# Reviewing a minibinder against a collagen VII fibronectin type-III domain

The target was a fibronectin type-III domain of the human collagen alpha-1(VII) chain. Its binding site combined the N-terminus, a nearby loop, and a strand with the loop that follows it.

Target sequence: PSIELRVVDTSIDSVTLAWTPVSRASSYILSWRPLRGPGQEVPGSPQTLPGISSSQRVTGLEPGVSYIFSLTPVLDGVRGPEASVTQTPVCPRG

Starting design, a 65-residue minibinder: NNNFASMSLSQRKAMLKFEGMLILKEMEDEVRKLLGGDEKEAQRIIAVLRRAYQRFADALEAIED

This is the structural model for those sequences.
């Protein structure tokens, strides 16, 4: 089972992610970090989501900065493969 | 499309451990169905299955590139 992680909405300081729920997952671990280049890694801000979750809005992001978002399903303490997507928060057109 | 062959070793291990856990949960469900009403015996068998899974997961983690 693999997660299809998608960006479904953005704003100046937020990104909304969606995914197809993973069968039997008890939870997901969502994390994100800015892509500011090599040298200094900024620790992620992991968030545990319920296993029934299929979307999450991430707020407080720095406008114009690209982020990598990572989602890992968990079942009974076992982590599955990580899925990721990169997005810069931007206002939708109009 | 996610391609298993293009995954890193770490991602392949995670996928196989997760698939193994899905299989374990299916086995646990079947044990409870077959031994419904004898929860103590069902739990004893489930404990054996969980130990077997853990040995598989440990062996998988020991694989090096």
């Amino acid at each position: 089972p693999s997660i299809e992680l998608r960006v479904v909405d953005t704003s100046i300081d937020s990104v909304t992610l969606a995914w197809t729920p993973v069968s039997r997952a008890s939870s997901y671990i969502l994390s994100w970090r800015p892509l500011r280049g090599p040298g200094q890694e900024v620790p992620g801000s992991p968030q545990t989501l319920p296993g029934i979750s299929s979307s999450q809005r991430v707020t407080g992001l720095e406008p114009g900065v690209s982020y990598i978002f990572s989602l890992t399903p968990v079942l009974d303490g076992v982590r599955g493969p990580e899925a990721s997507v990169t997005q810069t928060p931007v206002c939708p057109r109009g | 499309n996610n391609n298993f062959a293009s995954m890193s070793l770490s991602q392949r291990k995670a996928m196989l451990k997760f698939e193994g856990m899905l299989i374990l949960k299916e086995m646990e469900d079947e044990v409870r169905k077959l031994l419904g009403g004898d929860e103590k015996e069902a739990q004893r068998i489930i404990a054996v299955l969980r130990r077997a899974y853990q040995r598989f997961a440990d062996a998988l983690e020991a694989i090096e590139d």

All structures and binding outcomes here were computed, and none was checked by experiment.

The binder's first helix laid Phe18, Met21 and Leu22 across a largely nonpolar patch around target Leu75. Beside it, binder Asp29 paired with target Arg24, and binder Lys25 and Arg50 with target Asp76. Each variant was built on the current lead, initially the starting design, and compared with it.

## The proline side of the site

The first variant combined Ala14→Gly, Asp29→Glu and Tyr53→Met. The original residues had, respectively, rested on target Gly80, formed the Arg24 salt bridge and touched target Val78 from the second helix. The variant was predicted to engage the target far less strongly than the current lead, and it had no reliable pose. Glycine may have destabilized the helix, but the three effects could not be separated.

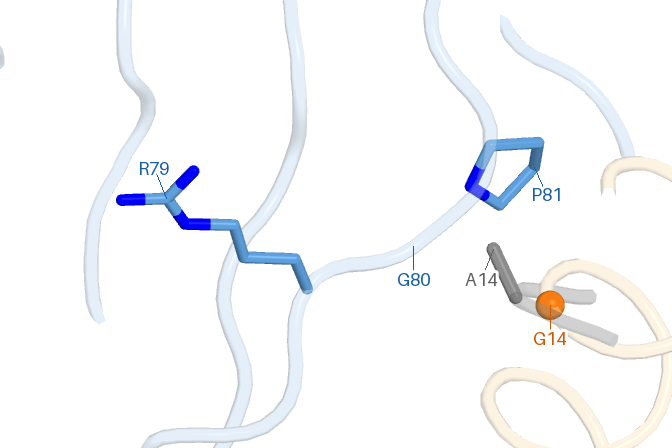
Ala14→Gly near target Arg79, Gly80 and Pro81, with the old side chain gray, the new one orange and target residues blue. Only one of the repeated predictions is pictured each time, with dashes for its possible hydrogen bonds; the discussion ignores those that don't recur across predictions.

Glu19→Tyr replaced a first-helix residue that lay against target Pro1. Set against the current lead, this variant was expected to bind more weakly. Tyrosine still touched Pro1, while binder Ala14 lost target Gly80. The ring may have shifted the helix, or the glutamate's charge may have suited the target's N-terminus.

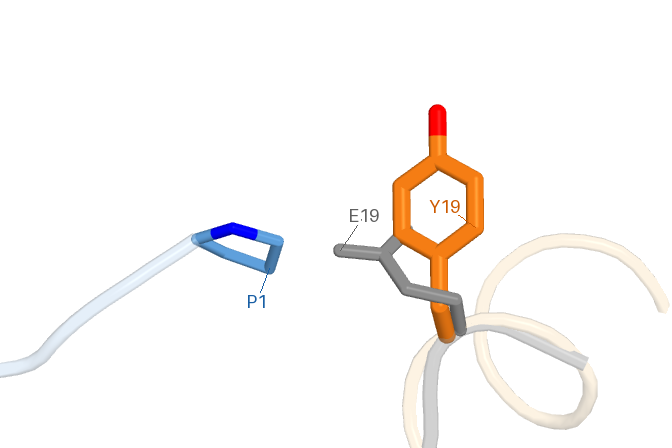
Glu19→Tyr beside target Pro1.

Met15→Tyr changed the residue one helical turn earlier, which had contacted target Pro81. In silico, affinity improved, and this variant became the current lead. Tyr15 reached both Pro81 and Pro1 of the target. Aromatic rings stack well against proline, which probably gave tyrosine an advantage over flexible methionine.

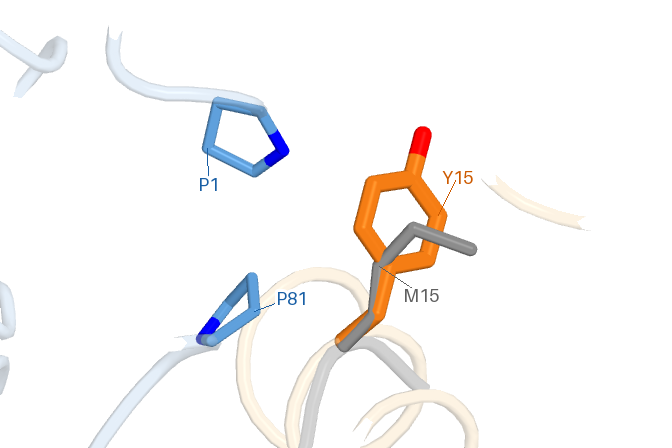
Met15→Tyr with target Pro1 and Pro81.

Ala14→Gln lengthened the small side chain facing target Gly80. The variant engaged the target much less strongly in the model than the current lead did. Gln14 touched target Arg79 instead. Binder Phe18 left target Val74 and picked up Val78, Arg79 and Pro81, while binder Leu22 lost target Arg24. This rearrangement suggested that the helix sat too close to the target's backbone to accommodate glutamine.

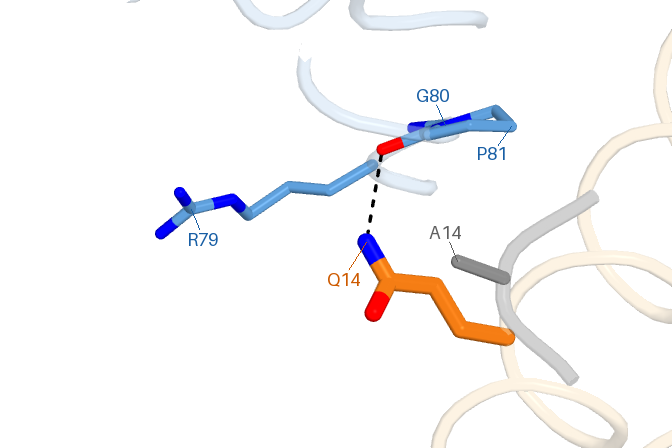
Ala14→Gln near target Arg79, Gly80 and Pro81.

## The second helix and the nonpolar patch

Glu19→Arg, Arg50→Lys and Tyr53→Gln came together. Glu19 had touched target Pro1; on the second helix, Arg50 had paired with target Asp76 and Tyr53 had only grazed Val78. Compared with the current lead, predicted binding was far weaker, and no dependable pose emerged. Charge reversal near the target's N-terminus and a shorter partner for Asp76 were both plausible costs, though neither was isolated.

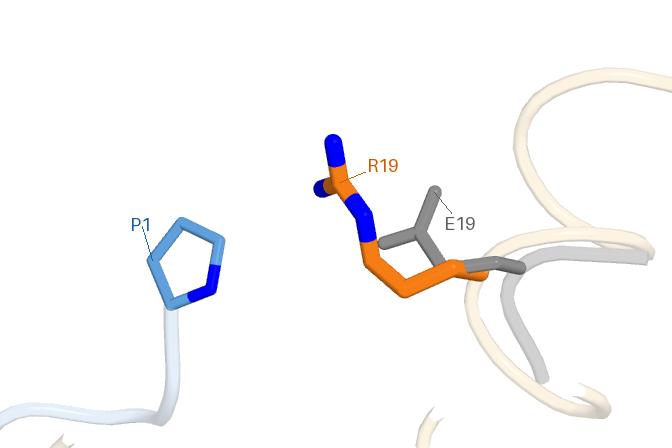
Glu19→Arg beside target Pro1.

Tyr53→Asn altered that light contact with target Val78 alone. Computed affinity declined relative to the current lead. Asn53 made no lasting target contact, and binder Arg50 lost its salt bridge to target Asp76. Binder Lys25 also packed less against Asp76, and binder Leu22 lost target Leu75. The tyrosine therefore seemed to support its neighbors more than its own contact suggested.

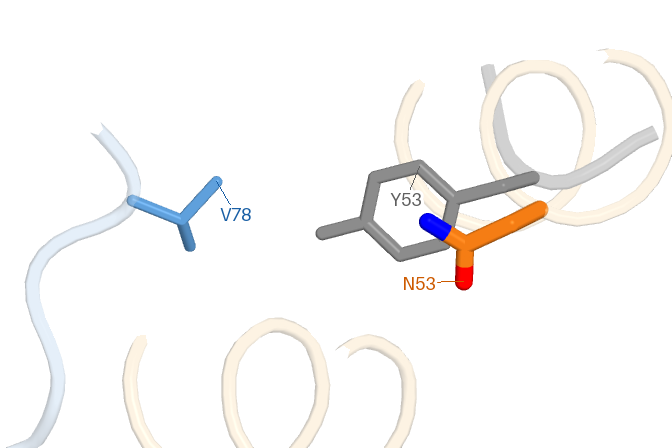
Tyr53→Asn near target Val78.

Met21→Asn changed a first-helix residue that spanned target Leu75, Asp76 and Val78. The variant was predicted to engage the target far less strongly than the current lead, and it could not be placed with confidence. Short, polar asparagine probably failed to cover the leucine and valine, and it is also a poorer helix former than methionine.

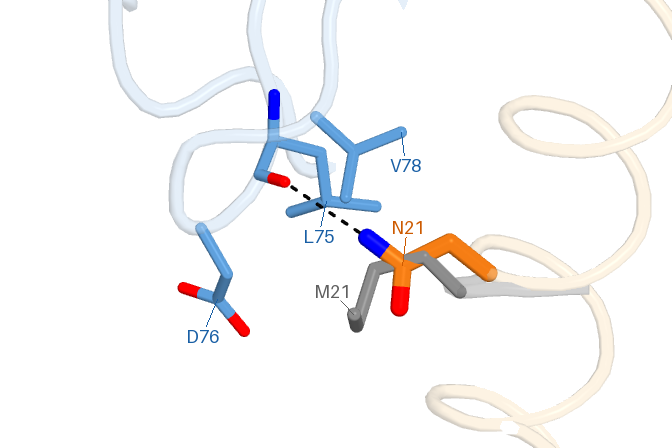
Met21→Asn with target Leu75, Asp76 and Val78.

Phe18→Leu removed the central ring, which had touched target Pro1, Val22, Pro73, Val74, Leu75 and Gly80. Against the current lead, the expected result was much weaker binding. The model found no convincing pose. Since leucine is also hydrophobic, the position appeared to need the size and flat shape of the ring.

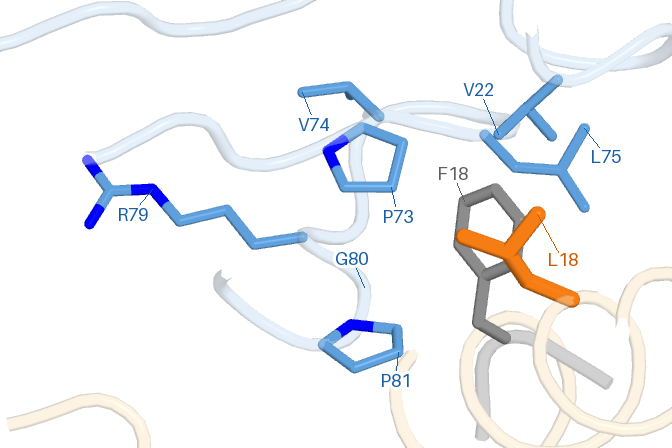
Phe18→Leu among target residues including Val22, Pro73, Val74, Leu75 and Gly80.

## Around Arg24, Asp76 and the prolines

Met21→Phe, Lys25→Arg and Tyr53→Ile were made together. Met21 had covered target Leu75, Asp76 and Val78, and Tyr53 had brushed Val78. Lys25 had lain along target Arg24 and Leu75 while pairing with Asp76. In silico, affinity fell far below that of the current lead, leaving the pose uncertain. Two bulkier residues may have crowded Leu75, although losing Tyr53 could also have contributed.

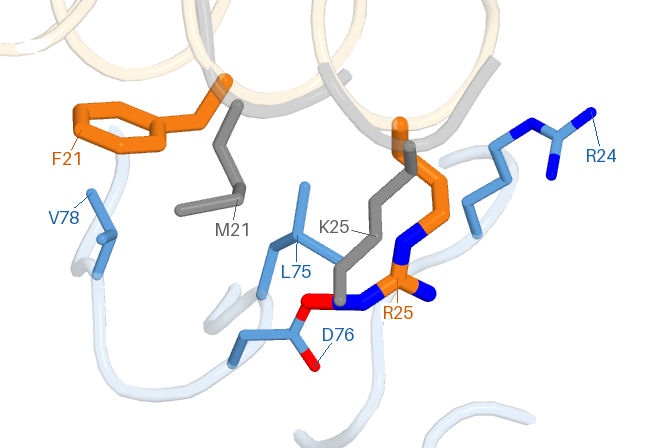
Lys25→Arg and Met21→Phe with target Arg24, Leu75, Asp76 and Val78.

Met7→Tyr, Glu19→Ile and Glu26→Met affected a loop residue on target Pro81, the helix residue on Pro1, and one that just reached Arg24. This variant engaged the target far less strongly than the current lead in the calculation, with no trustworthy pose. Removing two acids near the target's N-terminus and Arg24 may have cost favorable electrostatics, but no single mutation could be blamed.

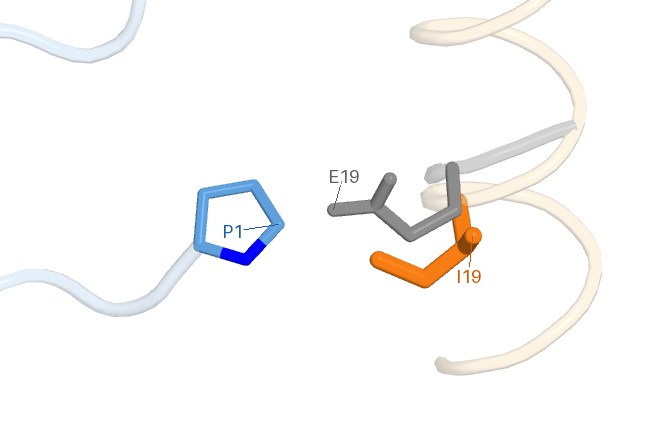
Glu19→Ile beside target Pro1.

Tyr15→Phe, Lys17→Phe and Lys25→His changed three first-helix residues. Tyr15 had bridged the target's Pro1 and Pro81, Lys17 had skimmed Val78, and Lys25 had touched Arg24 and Leu75 and paired with Asp76. Relative to the current lead, modelled binding was much weaker and the pose unresolved. Histidine, shorter and mostly neutral, would be a poor partner for Asp76, though it was not tested alone.

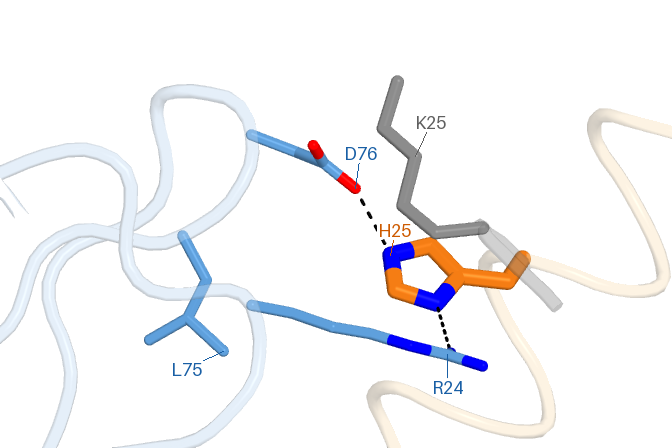
Lys25→His with target Arg24, Leu75 and Asp76.

Tyr15→Phe by itself removed only the hydroxyl from the residue touching target Pro1 and Pro81. Computed affinity was about on par with the current lead, which stayed in place. Phe15 kept Pro81 but lost Pro1, suggesting that the ring on Pro81 was what mattered. It also pointed to the two lysine mutations, singly or together, as the source of the previous loss.

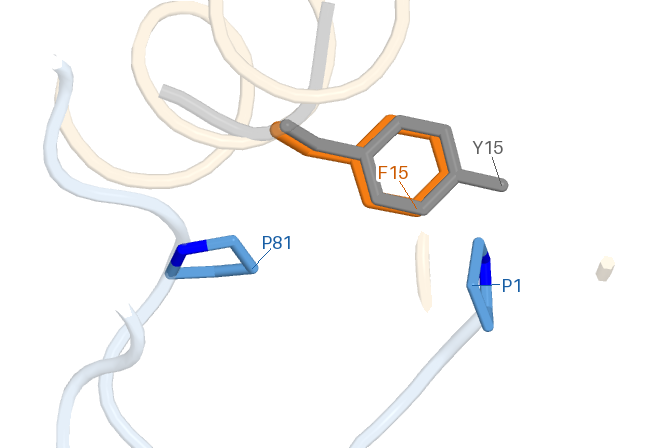
Tyr15→Phe with target Pro1 and Pro81.

## Along the first helix

Gln11→Asn and Leu22→Ile were paired. Gln11 had hydrogen-bonded to the backbone of target Glu82, and Leu22 had touched target Pro1, Arg24 and Leu75. The variant was predicted to engage the target more strongly than the current lead and replaced it. Asn11 kept the hydrogen bond and added target Pro81. Ile22 retained Pro1 and Arg24 but gave up Leu75, while binder Phe18 gained target Ala25. The helix may have seated more closely, through either mutation or both.

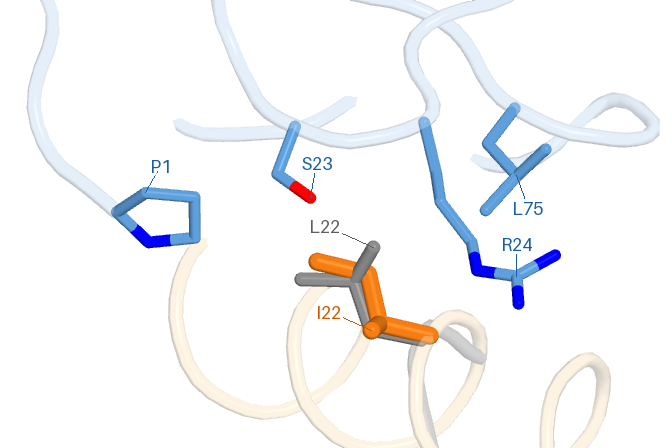
Leu22→Ile with target Pro1, Ser23, Arg24 and Leu75.

Glu26→Asp accompanied Gln54→Arg and Leu60→Val. Glu26 had made only glancing contact with target Arg24, and the two second-helix residues had no consistent target contact. Set against the current lead, this variant was expected to bind more tightly, and all three mutations were carried forward. Asp26 formed a salt bridge with Arg24, and binder Phe18 added target Val78. The new charge pair was the most direct explanation, but Arg54 and Val60, still off the interface, might have helped indirectly.

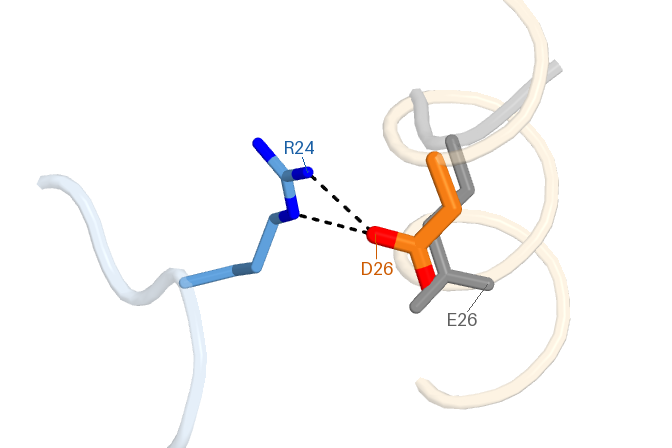
Glu26→Asp beside target Arg24.

Asn2→His was combined with Met21→Phe and Lys25→Arg. Asn2, in a loop, had no regular target contact, whereas Met21 and Lys25 flanked target Leu75 and Asp76. In silico, affinity dropped sharply from the current lead. His2 hydrogen-bonded to target Glu4, and Phe21 kept methionine's partners. Arg25 held the Asp76 salt bridge but no longer packed on Leu75. Binder Phe18 traded target Ala25 for Arg79, binder Glu19 lost target Pro1, and binder Ile22 lost target Arg24. The bulkier pair, present in both this and an earlier weak variant, probably displaced the helix.

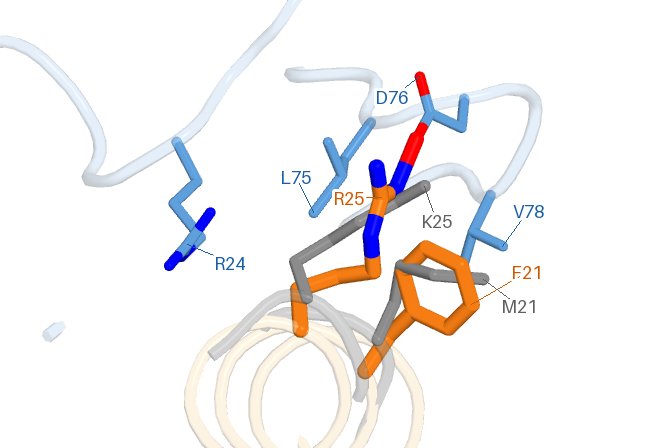
Lys25→Arg and Met21→Phe with target Arg24, Leu75, Asp76 and Val78.

Lys17→Ile and Phe18→Thr replaced a marginal contact with target Val78 and the ring at the center of the nonpolar patch. The variant was predicted to engage the target far less strongly than the current lead, and no credible pose was found. Small, polar threonine probably left the patch unfilled, consistent with the leucine result, though Ile17 may have added to the loss.

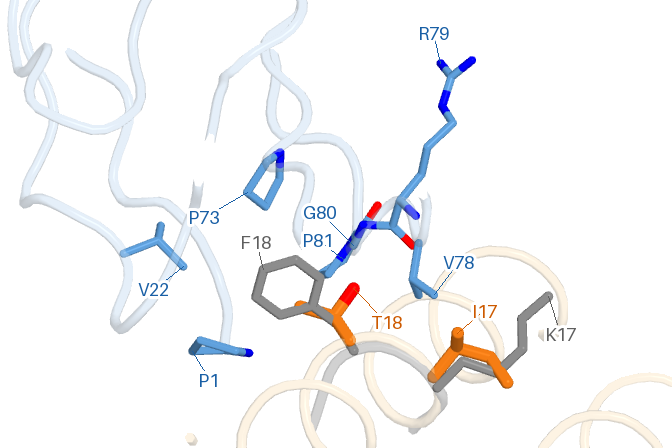
Phe18→Thr and Lys17→Ile laid onto the earlier design's pose, with target residues including Pro1, Val22, Pro73, Val78 and Gly80.

Ile22→Val trimmed a residue that by then touched only target Arg24. The variant and the current lead were expected to bind about equally, so Ile22 was retained. Val22 kept the Arg24 contact, although binder Phe18 lost target Val78. Isoleucine's extra carbon apparently contributed little.

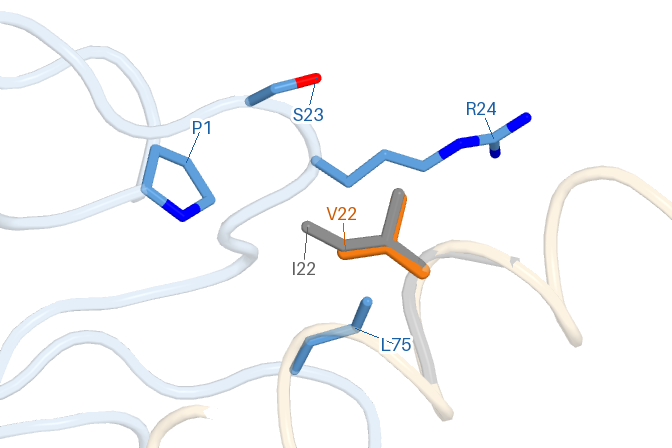
Ile22→Val with target Pro1, Ser23, Arg24 and Leu75.

## The interface as a whole

The best design carried Gln11→Asn, Met15→Tyr, Leu22→Ile, Glu26→Asp, Gln54→Arg and Leu60→Val. It had a confidently modelled interface and was predicted to bind far better than the starting design.

Final sequence: NNNFASMSLSNRKAYLKFEGMIILKDMEDEVRKLLGGDEKEAQRIIAVLRRAYRRFADAVEAIED

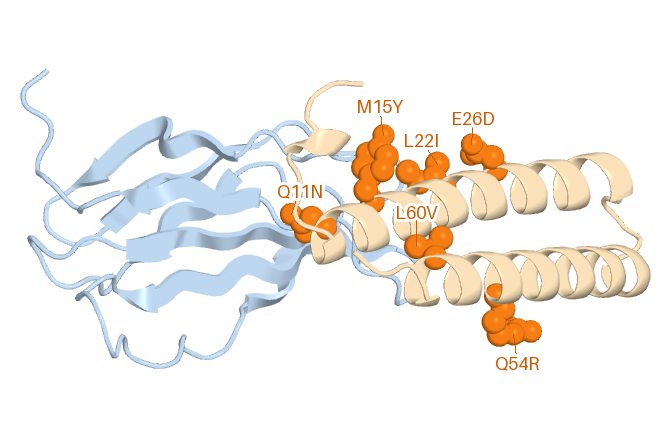
The final complex, with the target pale blue, the binder pale orange and side chains that differ from the start as orange spheres.

The predictions favored a helix anchored by Phe18 in the patch around target Val22, Pro73, Val74 and Leu75, with Met21 covering target Leu75 and Val78. Toward target Gly80 and Pro81, they favored a small alanine at binder position 14 and an aromatic ring at 15, with Asn11 bonding to the target's Glu82 backbone. Isoleucine and valine served about equally at binder position 22.

At the charged edge, the favored design met target Arg24 with Asp26 and Asp29, and target Asp76 with Lys25 and Arg50, apparently supported by Tyr53. It also kept Glu19 beside target Pro1. In the binder, the predictions argued against shrinking Phe18, enlarging Ala14, putting tyrosine at 19 or asparagine at 21 or 53, and, less certainly, combining phenylalanine at 21 with arginine at 25.